# Nanobody swaps at an interface with ribosomal protein uL24

The target was the large ribosomal subunit protein uL24 from Methanobrevibacter.

Target sequence: MSKQPRKQRKALYNAPAHTRGKHLNVTLSKELRADIGKRSLPIRSGDTVRVLRGDFDGHEGKVIDVNYSSYKVTIEEVTLAKPDGTTTFLPVDPSNLMIIDADLDDDRRIKNKGDS

Starting nanobody, numbered sequentially along the chain: QVQLQESGGGLVQPGGSLRLSCAASGRSIEYYRMGWFRQAPGKGREFVASINWDGGSTDYTDSVKGRFTISRDNAKNTMYLQMNNLKPEDTATYYCARRVRYRADNPEAGYGHWGQGTQVTVSS

Predicted structure:
Amino acid sequence: MSKQPRKQRKALYNAPAHTRGKHLNVTLSKELRADIGKRSLPIRSGDTVRVLRGDFDGHEGKVIDVNYSSYKVTIEEVTLAKPDGTTTFLPVDPSNLMIIDADLDDDRRIKNKGDS
Amino acid sequence: QVQLQESGGGLVQPGGSLRLSCAASGRSIEYYRMGWFRQAPGKGREFVASINWDGGSTDYTDSVKGRFTISRDNAKNTMYLQMNNLKPEDTATYYCARRVRYRADNPEAGYGHWGQGTQVTVSS
Repeated sequence: MSKQPRKQRKALYNAPAHTRGKHLNVTLSKELRADIGKRSLPIRSGDTVRVLRGDFDGHEGKVIDVNYSSYKVTIEEVTLAKPDGTTTFLPVDPSNLMIIDADLDDDRRIKNKGDS
Repeated sequence: QVQLQESGGGLVQPGGSLRLSCAASGRSIEYYRMGWFRQAPGKGREFVASINWDGGSTDYTDSVKGRFTISRDNAKNTMYLQMNNLKPEDTATYYCARRVRYRADNPEAGYGHWGQGTQVTVSS
């Protein structure tokens, strides 16, 4: 086993926003898709979501915060109790969420076909 | 912002027909659910009908089912309400509106960008 690992690779600089934008888009419920003709929207505080997997599977709650640094979402009542009696929000990956209620009064949020 | 303008109201005898139009400007209505509402004097605004973004899903309040037909023409940026077999109880100011918030527990709610309304009077 004599192959040397490469010591040097040029970093391929890609704008991470395209990849990260996919992580912040959240699928819509069937009913909401029928309403507006979109399959997903960028998640925001004030949306109502259903958790699709994990310990909170089936929970519905309002989005409290969207962290664009960690790509995580915090949701009303999705929490962990700490030993000192306080609670903390469990960060949730957007891929585990579905939007069931949303604000549609921002035209930039509802883009025409062909807008990127 | 979208601006909505209703037209096509008027005075009509019971059993008659009218066609209302809701012309939109400033923004396309293409990806939005649209609705018709009405308000009689001294009463609150009530839901009449709605139509989803492509016309594939419509809803009507019970008192107008079978008599009213909502439609849309996205190329003309316009929504319509065909009102047949009109009754005196249909007398009201009719408003169109665009969905501004989806609410799964109340799909008749969450409309905005109201037009100024068009009067429909059904009287002999």

All structures and binding effects described here were predicted, and none was measured.

## CDR1 and CDR3 against the target's aspartates

Trial 1 made the swaps Tyr31Leu/Arg33Tyr in CDR1 of the starting design, which served as the first reference. Tyr31 had rested against target Lys38, Ile110 and Asn112, and Arg33 had formed a salt bridge with target Asp35. The variant was predicted to bind far worse. It could not be placed reliably on the target, so its contacts were unknown. Losing the charge pair was a plausible cause, but the swaps were not separated.

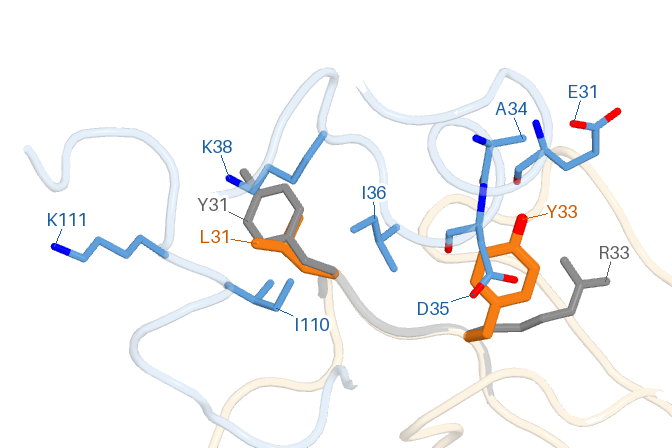
Tyr31Leu/Arg33Tyr laid onto the reference pose, with old side chains in gray, new ones in orange and target residues, including Asp35, Lys38 and Ile110, in blue. The close-ups each come from a single predicted structure, whose polar contacts are dashed; the text follows the consensus of the predictions, so the two can differ.

Trial 2 tested Arg103Asn in CDR3, where the arginine only grazed target Asp101. Predicted binding was about the same. Asparagine kept that marginal contact, and binder Tyr31 lost contact with target Asn112. Position 103 apparently contributed little in this pose.

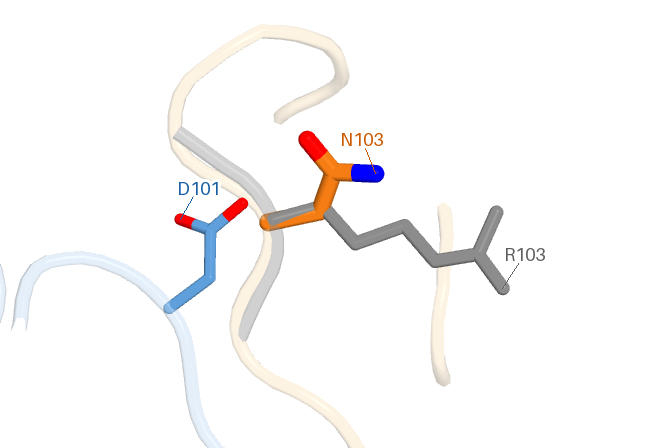
Arg103Asn beside target Asp101.

Trial 3 combined Arg27Ile/Tyr32Phe/Arg98Ser. In CDR1, Arg27 had formed a salt bridge with target Asp107 and Tyr32 a hydrogen bond to it, while Arg98 in CDR3 had paired with target Asp105 and Asp107. Binding was predicted to be far worse. Ile27 and Ser98 made no lasting contacts, and Phe32 lay against target Leu104 and Ile110 without the hydrogen bond. Stripping several polar partners from this acidic loop at once probably explained the loss.

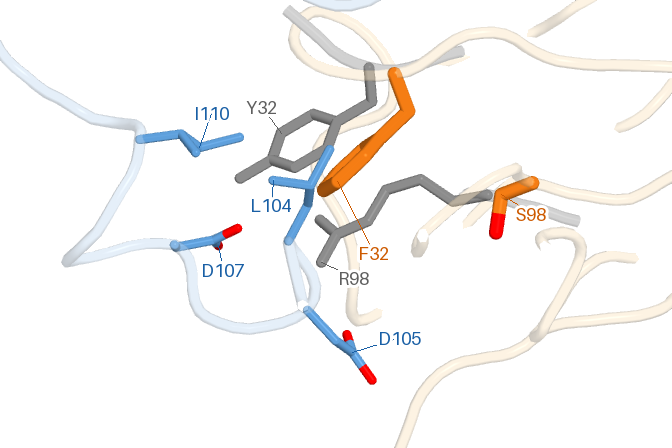
Tyr32Phe/Arg98Ser with target Leu104, Asp105, Asp107 and Ile110.

Trial 4 introduced Arg27Lys/Tyr32Ser/Tyr102Ser. Arg27 and Tyr32 had engaged target Asp107 and Ile110, and Tyr102 in CDR3 had covered Glu31, Leu32 and Asp35 on a target helix. This design was predicted to bind worse. Lys27 paired with target Asp105 and Asp107, but Ser32 made almost no contact. Ser102 hydrogen-bonded to target Asp101 and Ala102 and retained only Leu32 on the helix. The new polar contacts apparently did not replace the lost aromatic packing.

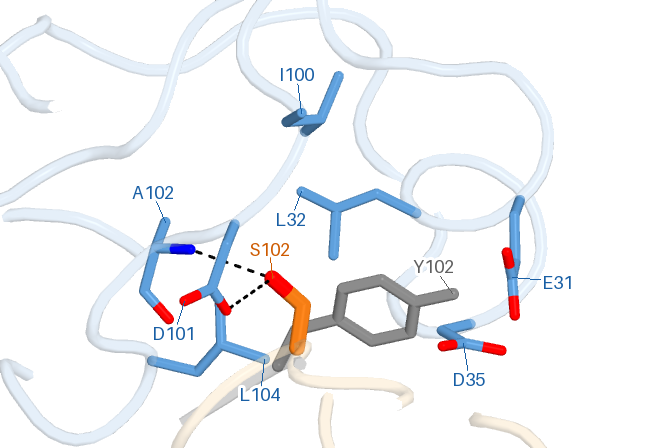
Tyr102Ser with target Glu31, Leu32, Asp35 and Asp101.

## Around binder position 31

Trial 5 examined Tyr31Trp/Arg99Gln. Tyr31 had touched target Lys38, Ile110 and Asn112, and Arg99 in CDR3 had formed a salt bridge with target Asp35. The prediction was for worse binding. Trp31 kept only target Ile110, while Gln99 hydrogen-bonded to target Asp35 and touched Leu104. A poorer fit of the larger ring, the missing charge, or both could have been responsible.

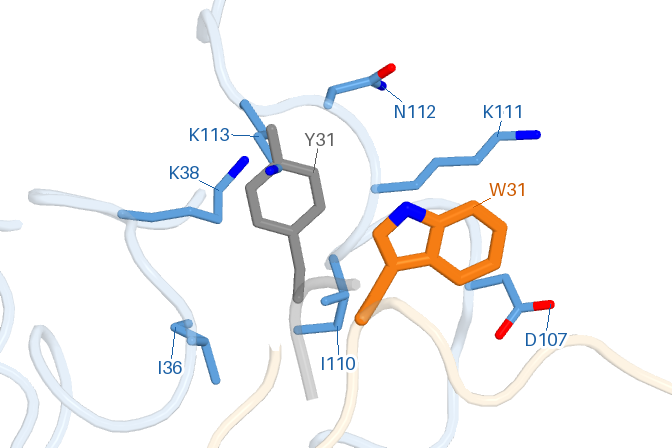
Tyr31Trp with target Lys38, Ile110 and Asn112.

Trial 6 made the single swap Tyr31His, at the same contact with target Lys38, Ile110 and Asn112. The variant was predicted to bind better and became the reference. His31 preserved those contacts and added a hydrogen bond to the backbone of target Ile36, although binder Tyr102 lost contact with target Glu31. The compact ring probably placed a nitrogen within reach of the backbone while still filling the site.

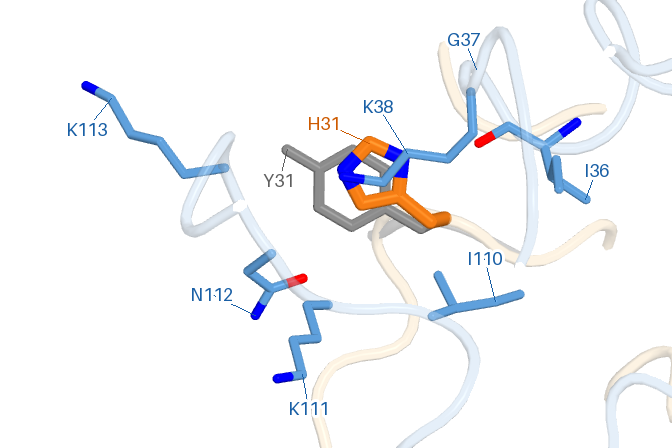
Tyr31His with target Ile36, Lys38, Ile110 and Asn112.

## CDR2 and CDR3 along the target helix

Trial 7 tested Tyr102Phe. The tyrosine had lain against target Leu32 and Asp35, with a main-chain hydrogen bond to target Ala102. Predicted binding was essentially unchanged, and the swap was not kept. Phe102 retained these contacts and also reached target Glu31 and Ile100, suggesting that the hydroxyl was dispensable in this reference.

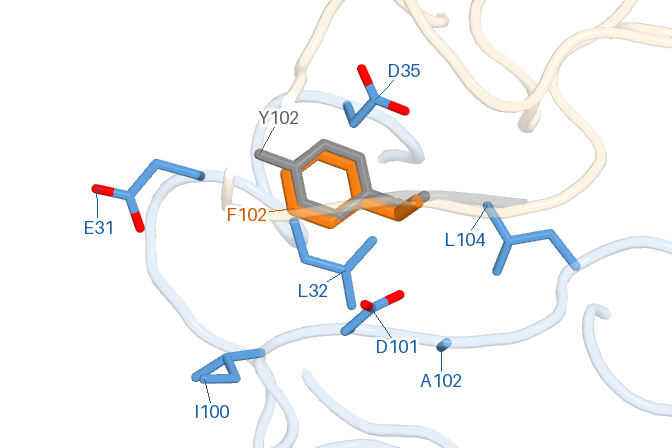
Tyr102Phe with target Glu31, Leu32, Asp35 and Ile100.

Trial 8 combined Ser57Ile/Tyr102Val. Ser57 in CDR2 had no stable partner, whereas Tyr102 had contacted target Leu32, Asp35 and Ala102. The pair was predicted to bind better and was carried forward. Ile57 brushed target Ala34, and Val102 touched target Glu31 and bonded through its backbone to target Asp101. Elsewhere, binder Val2 gained contact with target Asp107, while binder Arg27 lost its salt bridge and Tyr32 its hydrogen bond to that residue. These mixed changes did not explain the gain, and neither swap could be credited alone.

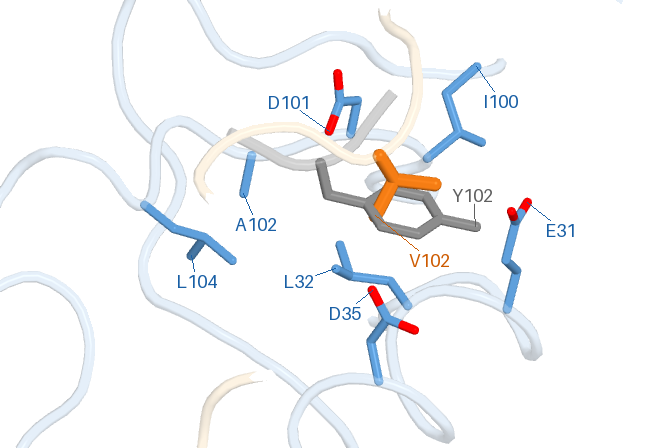
Tyr102Val with target Glu31, Leu32, Asp35 and Asp101.

Trial 9 introduced Arg33Lys/Asn52Pro/Arg101Asn, one swap in each CDR. Arg33 had paired with target Asp35, and Asn52 had hydrogen-bonded to the backbone of target Ala34. Arg101 had stretched along target Asp101, Ala102 and Asp103, forming a salt bridge with the first. Far worse binding was predicted, and no dependable pose emerged. Proline could not donate the hydrogen bond and asparagine lacked the charge, so several anchors may have weakened together.

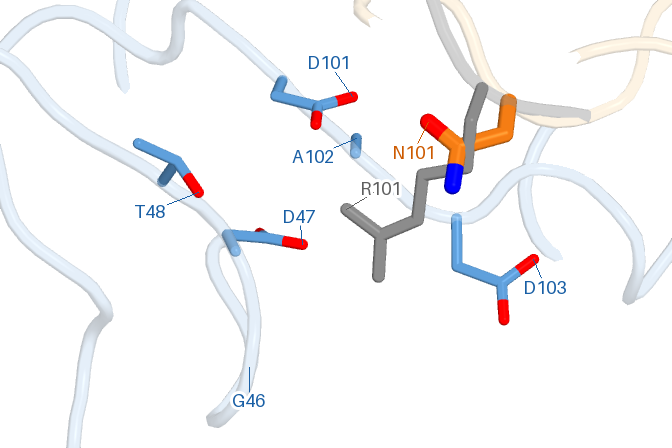
Arg101Asn with target Gly46, Asp101, Ala102 and Asp103.

Trial 10 made the CDR3 swaps Arg98Pro/Val102Tyr/Ala109Glu. Arg98 had engaged target Asp107 and the Leu104 backbone, Val102 had contacted target Glu31 and Asp101, and Ala109 had no regular partner. The result was predicted to bind better and became the reference. The restored Tyr102 spread over target Glu31, Leu32, Asp35 and Asp101 and hydrogen-bonded to Asp35. Neither Pro98 nor Glu109 held a contact, but binder Arg27 gained salt bridges with target Asp105 and Asp107, perhaps compensating for Arg98. Broader packing or a change in loop shape may have helped, although no swap was isolated.

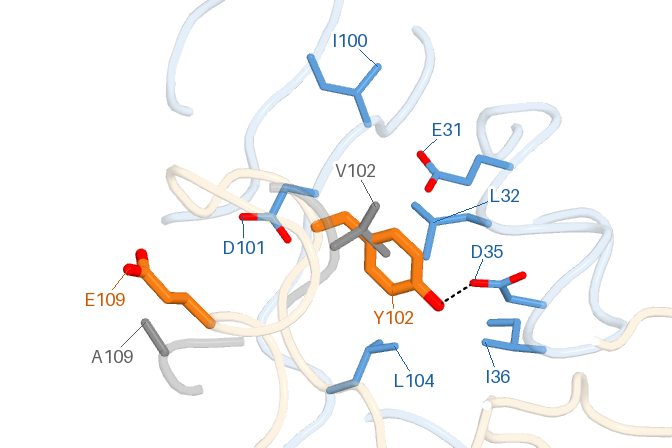
Val102Tyr/Ala109Glu with target Glu31, Leu32, Asp35 and Asp101.

## The target's acidic loop and adjoining strand

Trial 11 examined Arg27Val/Val100Trp. Arg27 had paired with target Asp105 and Asp107. Val100 in CDR3 had rested on target Leu104 and Asp105, with a main-chain hydrogen bond to Leu104. The variant was predicted to bind far worse. Val27 scarcely reached target Asp107, and Trp100 kept the main-chain bond but lost its packing against target Leu104. With Arg98 already gone, removing another positive charge from the acidic loop was probably costly, although the bulky tryptophan may have contributed.

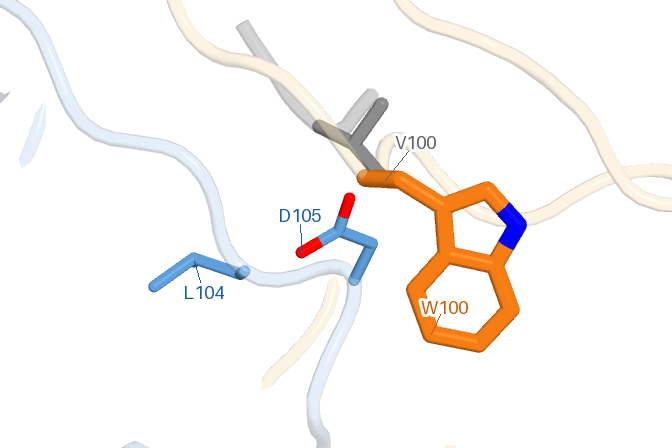
Val100Trp with target Leu104 and Asp105.

Trial 12 tested Arg103Lys. In this reference, Arg103 formed a salt bridge with target Glu60 and lay against target Ile100 and Asp101. Binding was predicted to be much the same, and arginine was retained. Lys103 touched target Thr48 and Asp101 without the salt bridge, which suggested that this charge pair added little.

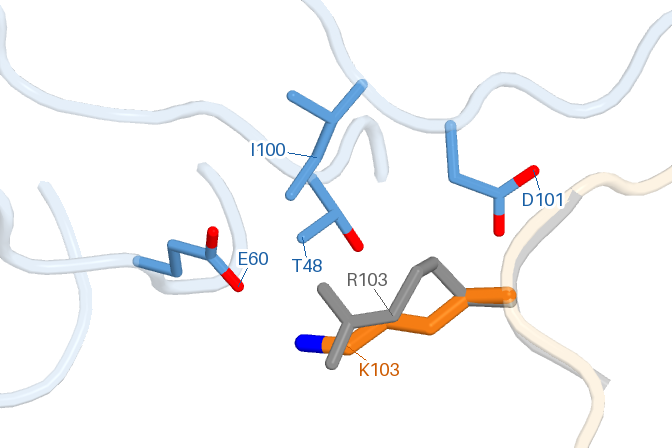
Arg103Lys with target Thr48, Glu60, Ile100 and Asp101.

## The helix face and the edges of the interface

Trial 13 made the swap Tyr102Glu, replacing the ring that covered target Glu31, Leu32, Asp35 and Asp101. The variant was predicted to bind worse. Glu102 still touched target Leu32 and kept its backbone bond to target Asp101, but its carboxylate sat near target Asp35. Charge repulsion and reduced packing were the likely causes.

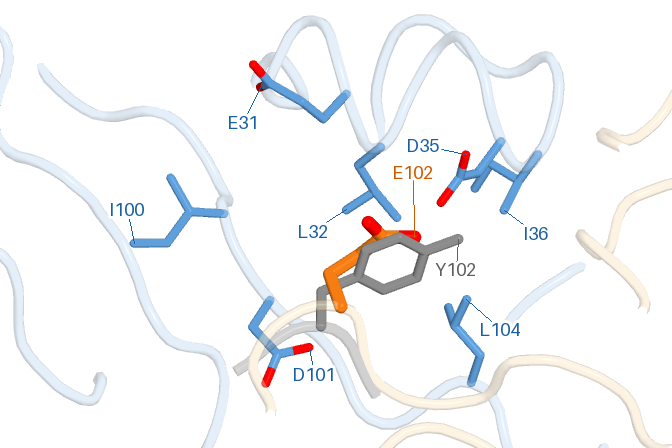
Tyr102Glu with target Glu31, Leu32, Asp35 and Asp101.

Trial 14 combined Ser28Phe/Asn52Ala/Arg103Ser. Ser28 in CDR1 had grazed target Asn112, Asn52 had bonded to the backbone of target Ala34, and Arg103 had paired with target Glu60. Predicted binding was worse. Phe28 settled against target Asn112, but Ala52 and Ser103 kept only faint contacts. Because position 103 had tolerated other swaps, the lost Asn52 hydrogen bond was a reasonable suspect, though it was not tested alone.

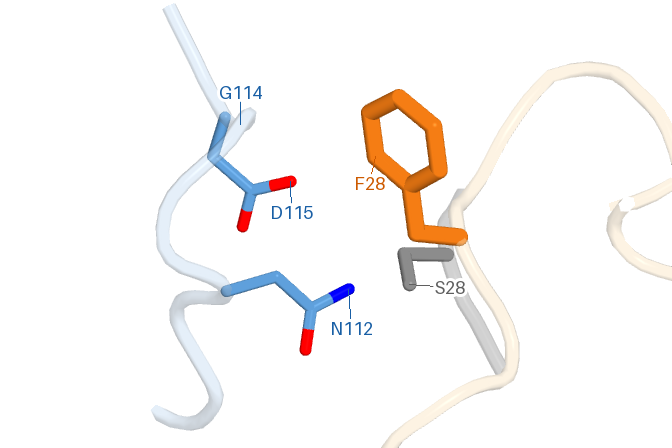
Ser28Phe with target Asn112, Gly114 and Asp115.

Trial 15 tested Tyr102Gln, at the ring that lay across the target helix and hydrogen-bonded to its Asp35. This design was predicted to bind worse. Gln102 contacted target Leu32 and Asp101 and bonded to the Ala102 backbone, but no longer reached target Glu31 or Asp35. Since a neutral side chain also fell short, packing over the helix seemed to matter apart from any repulsion.

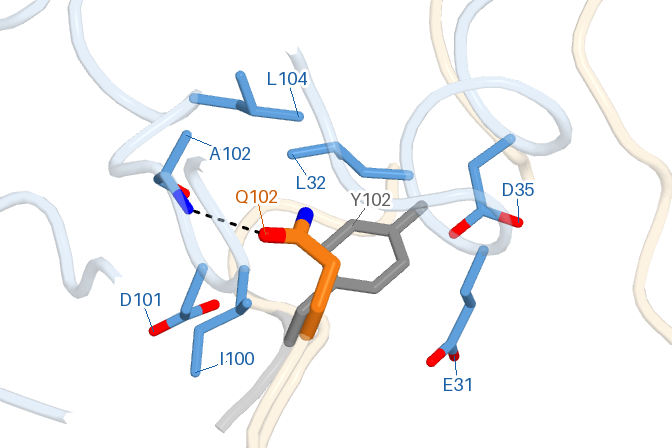
Tyr102Gln with target Leu32, Asp35, Asp101 and Ala102.

Trial 16 introduced Arg27Lys/Arg99Trp/Tyr102Arg. Arg27 had paired with target Asp105 and Asp107, Arg99 had paired with target Glu31 and Asp35, and Tyr102 had covered the helix. The prediction was for far worse binding. Lys27 shifted its salt bridge to target Asp115, Trp99 lay against target Leu32, Asp35 and Leu104, and Arg102 turned to target Asp103. The acidic helix thus lost both a charge partner and the tyrosine ring, which the rearranged contacts apparently could not offset.

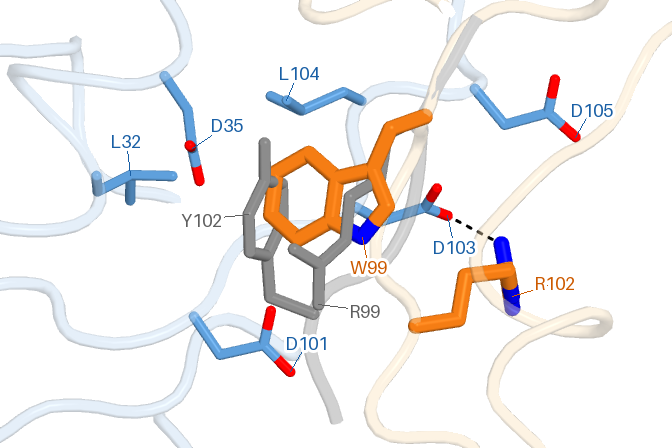
Arg99Trp/Tyr102Arg, with the reference binder laid onto the new pose, beside target Leu32, Asp35, Asp103 and Leu104.

## What the target wanted from a binder

The best design came from trial 10 and was predicted to bind far better than the start. It carried Tyr31His/Ser57Ile/Arg98Pro/Ala109Glu, with position 102 returned to tyrosine.

Final sequence: QVQLQESGGGLVQPGGSLRLSCAASGRSIEHYRMGWFRQAPGKGREFVASINWDGGITDYTDSVKGRFTISRDNAKNTMYLQMNNLKPEDTATYYCAPRVRYRADNPEEGYGHWGQGTQVTVSS

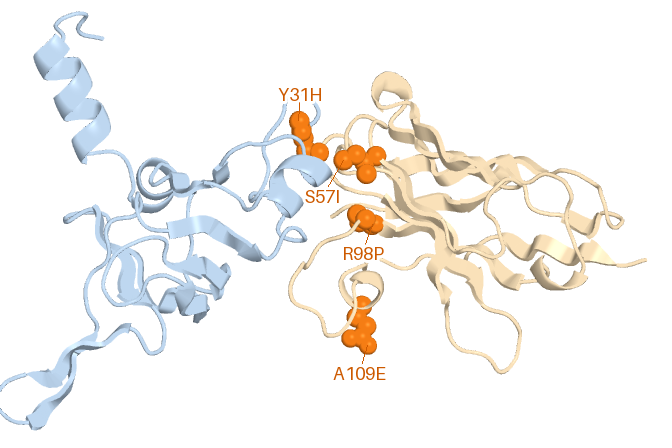
The final complex, with the target in pale blue, the binder in pale orange and side chains that differ from the start as orange spheres.

The predictions favored positive side chains facing this acidic surface: binder Arg27 at target Asp105 and Asp107, binder Arg33 and Arg99 at target Asp35, and binder Arg101 at target Asp101. These arginines were changed only alongside other residues, so their individual weights remained uncertain. Placement appeared to matter more than total charge, because the best design had lost Arg98 and gained Glu109, and position 103 tolerated asparagine or lysine.

The predictions also favored histidine at binder position 31, the only gain traced to a single swap. At position 102 they favored an uncharged packing surface: tyrosine and phenylalanine were comparable, and valine appeared in one improved combination. Binder Tyr32, Asn52, Trp53 and Val100 supplied further packing and hydrogen bonds to the target backbone.

The predictions argued against glutamate or glutamine at binder position 102. They also disfavored combinations that shrank the interface tyrosines to serine, removed the Asn52 amide, or replaced the arginines at 27, 33, 99 or 101 with neutral residues.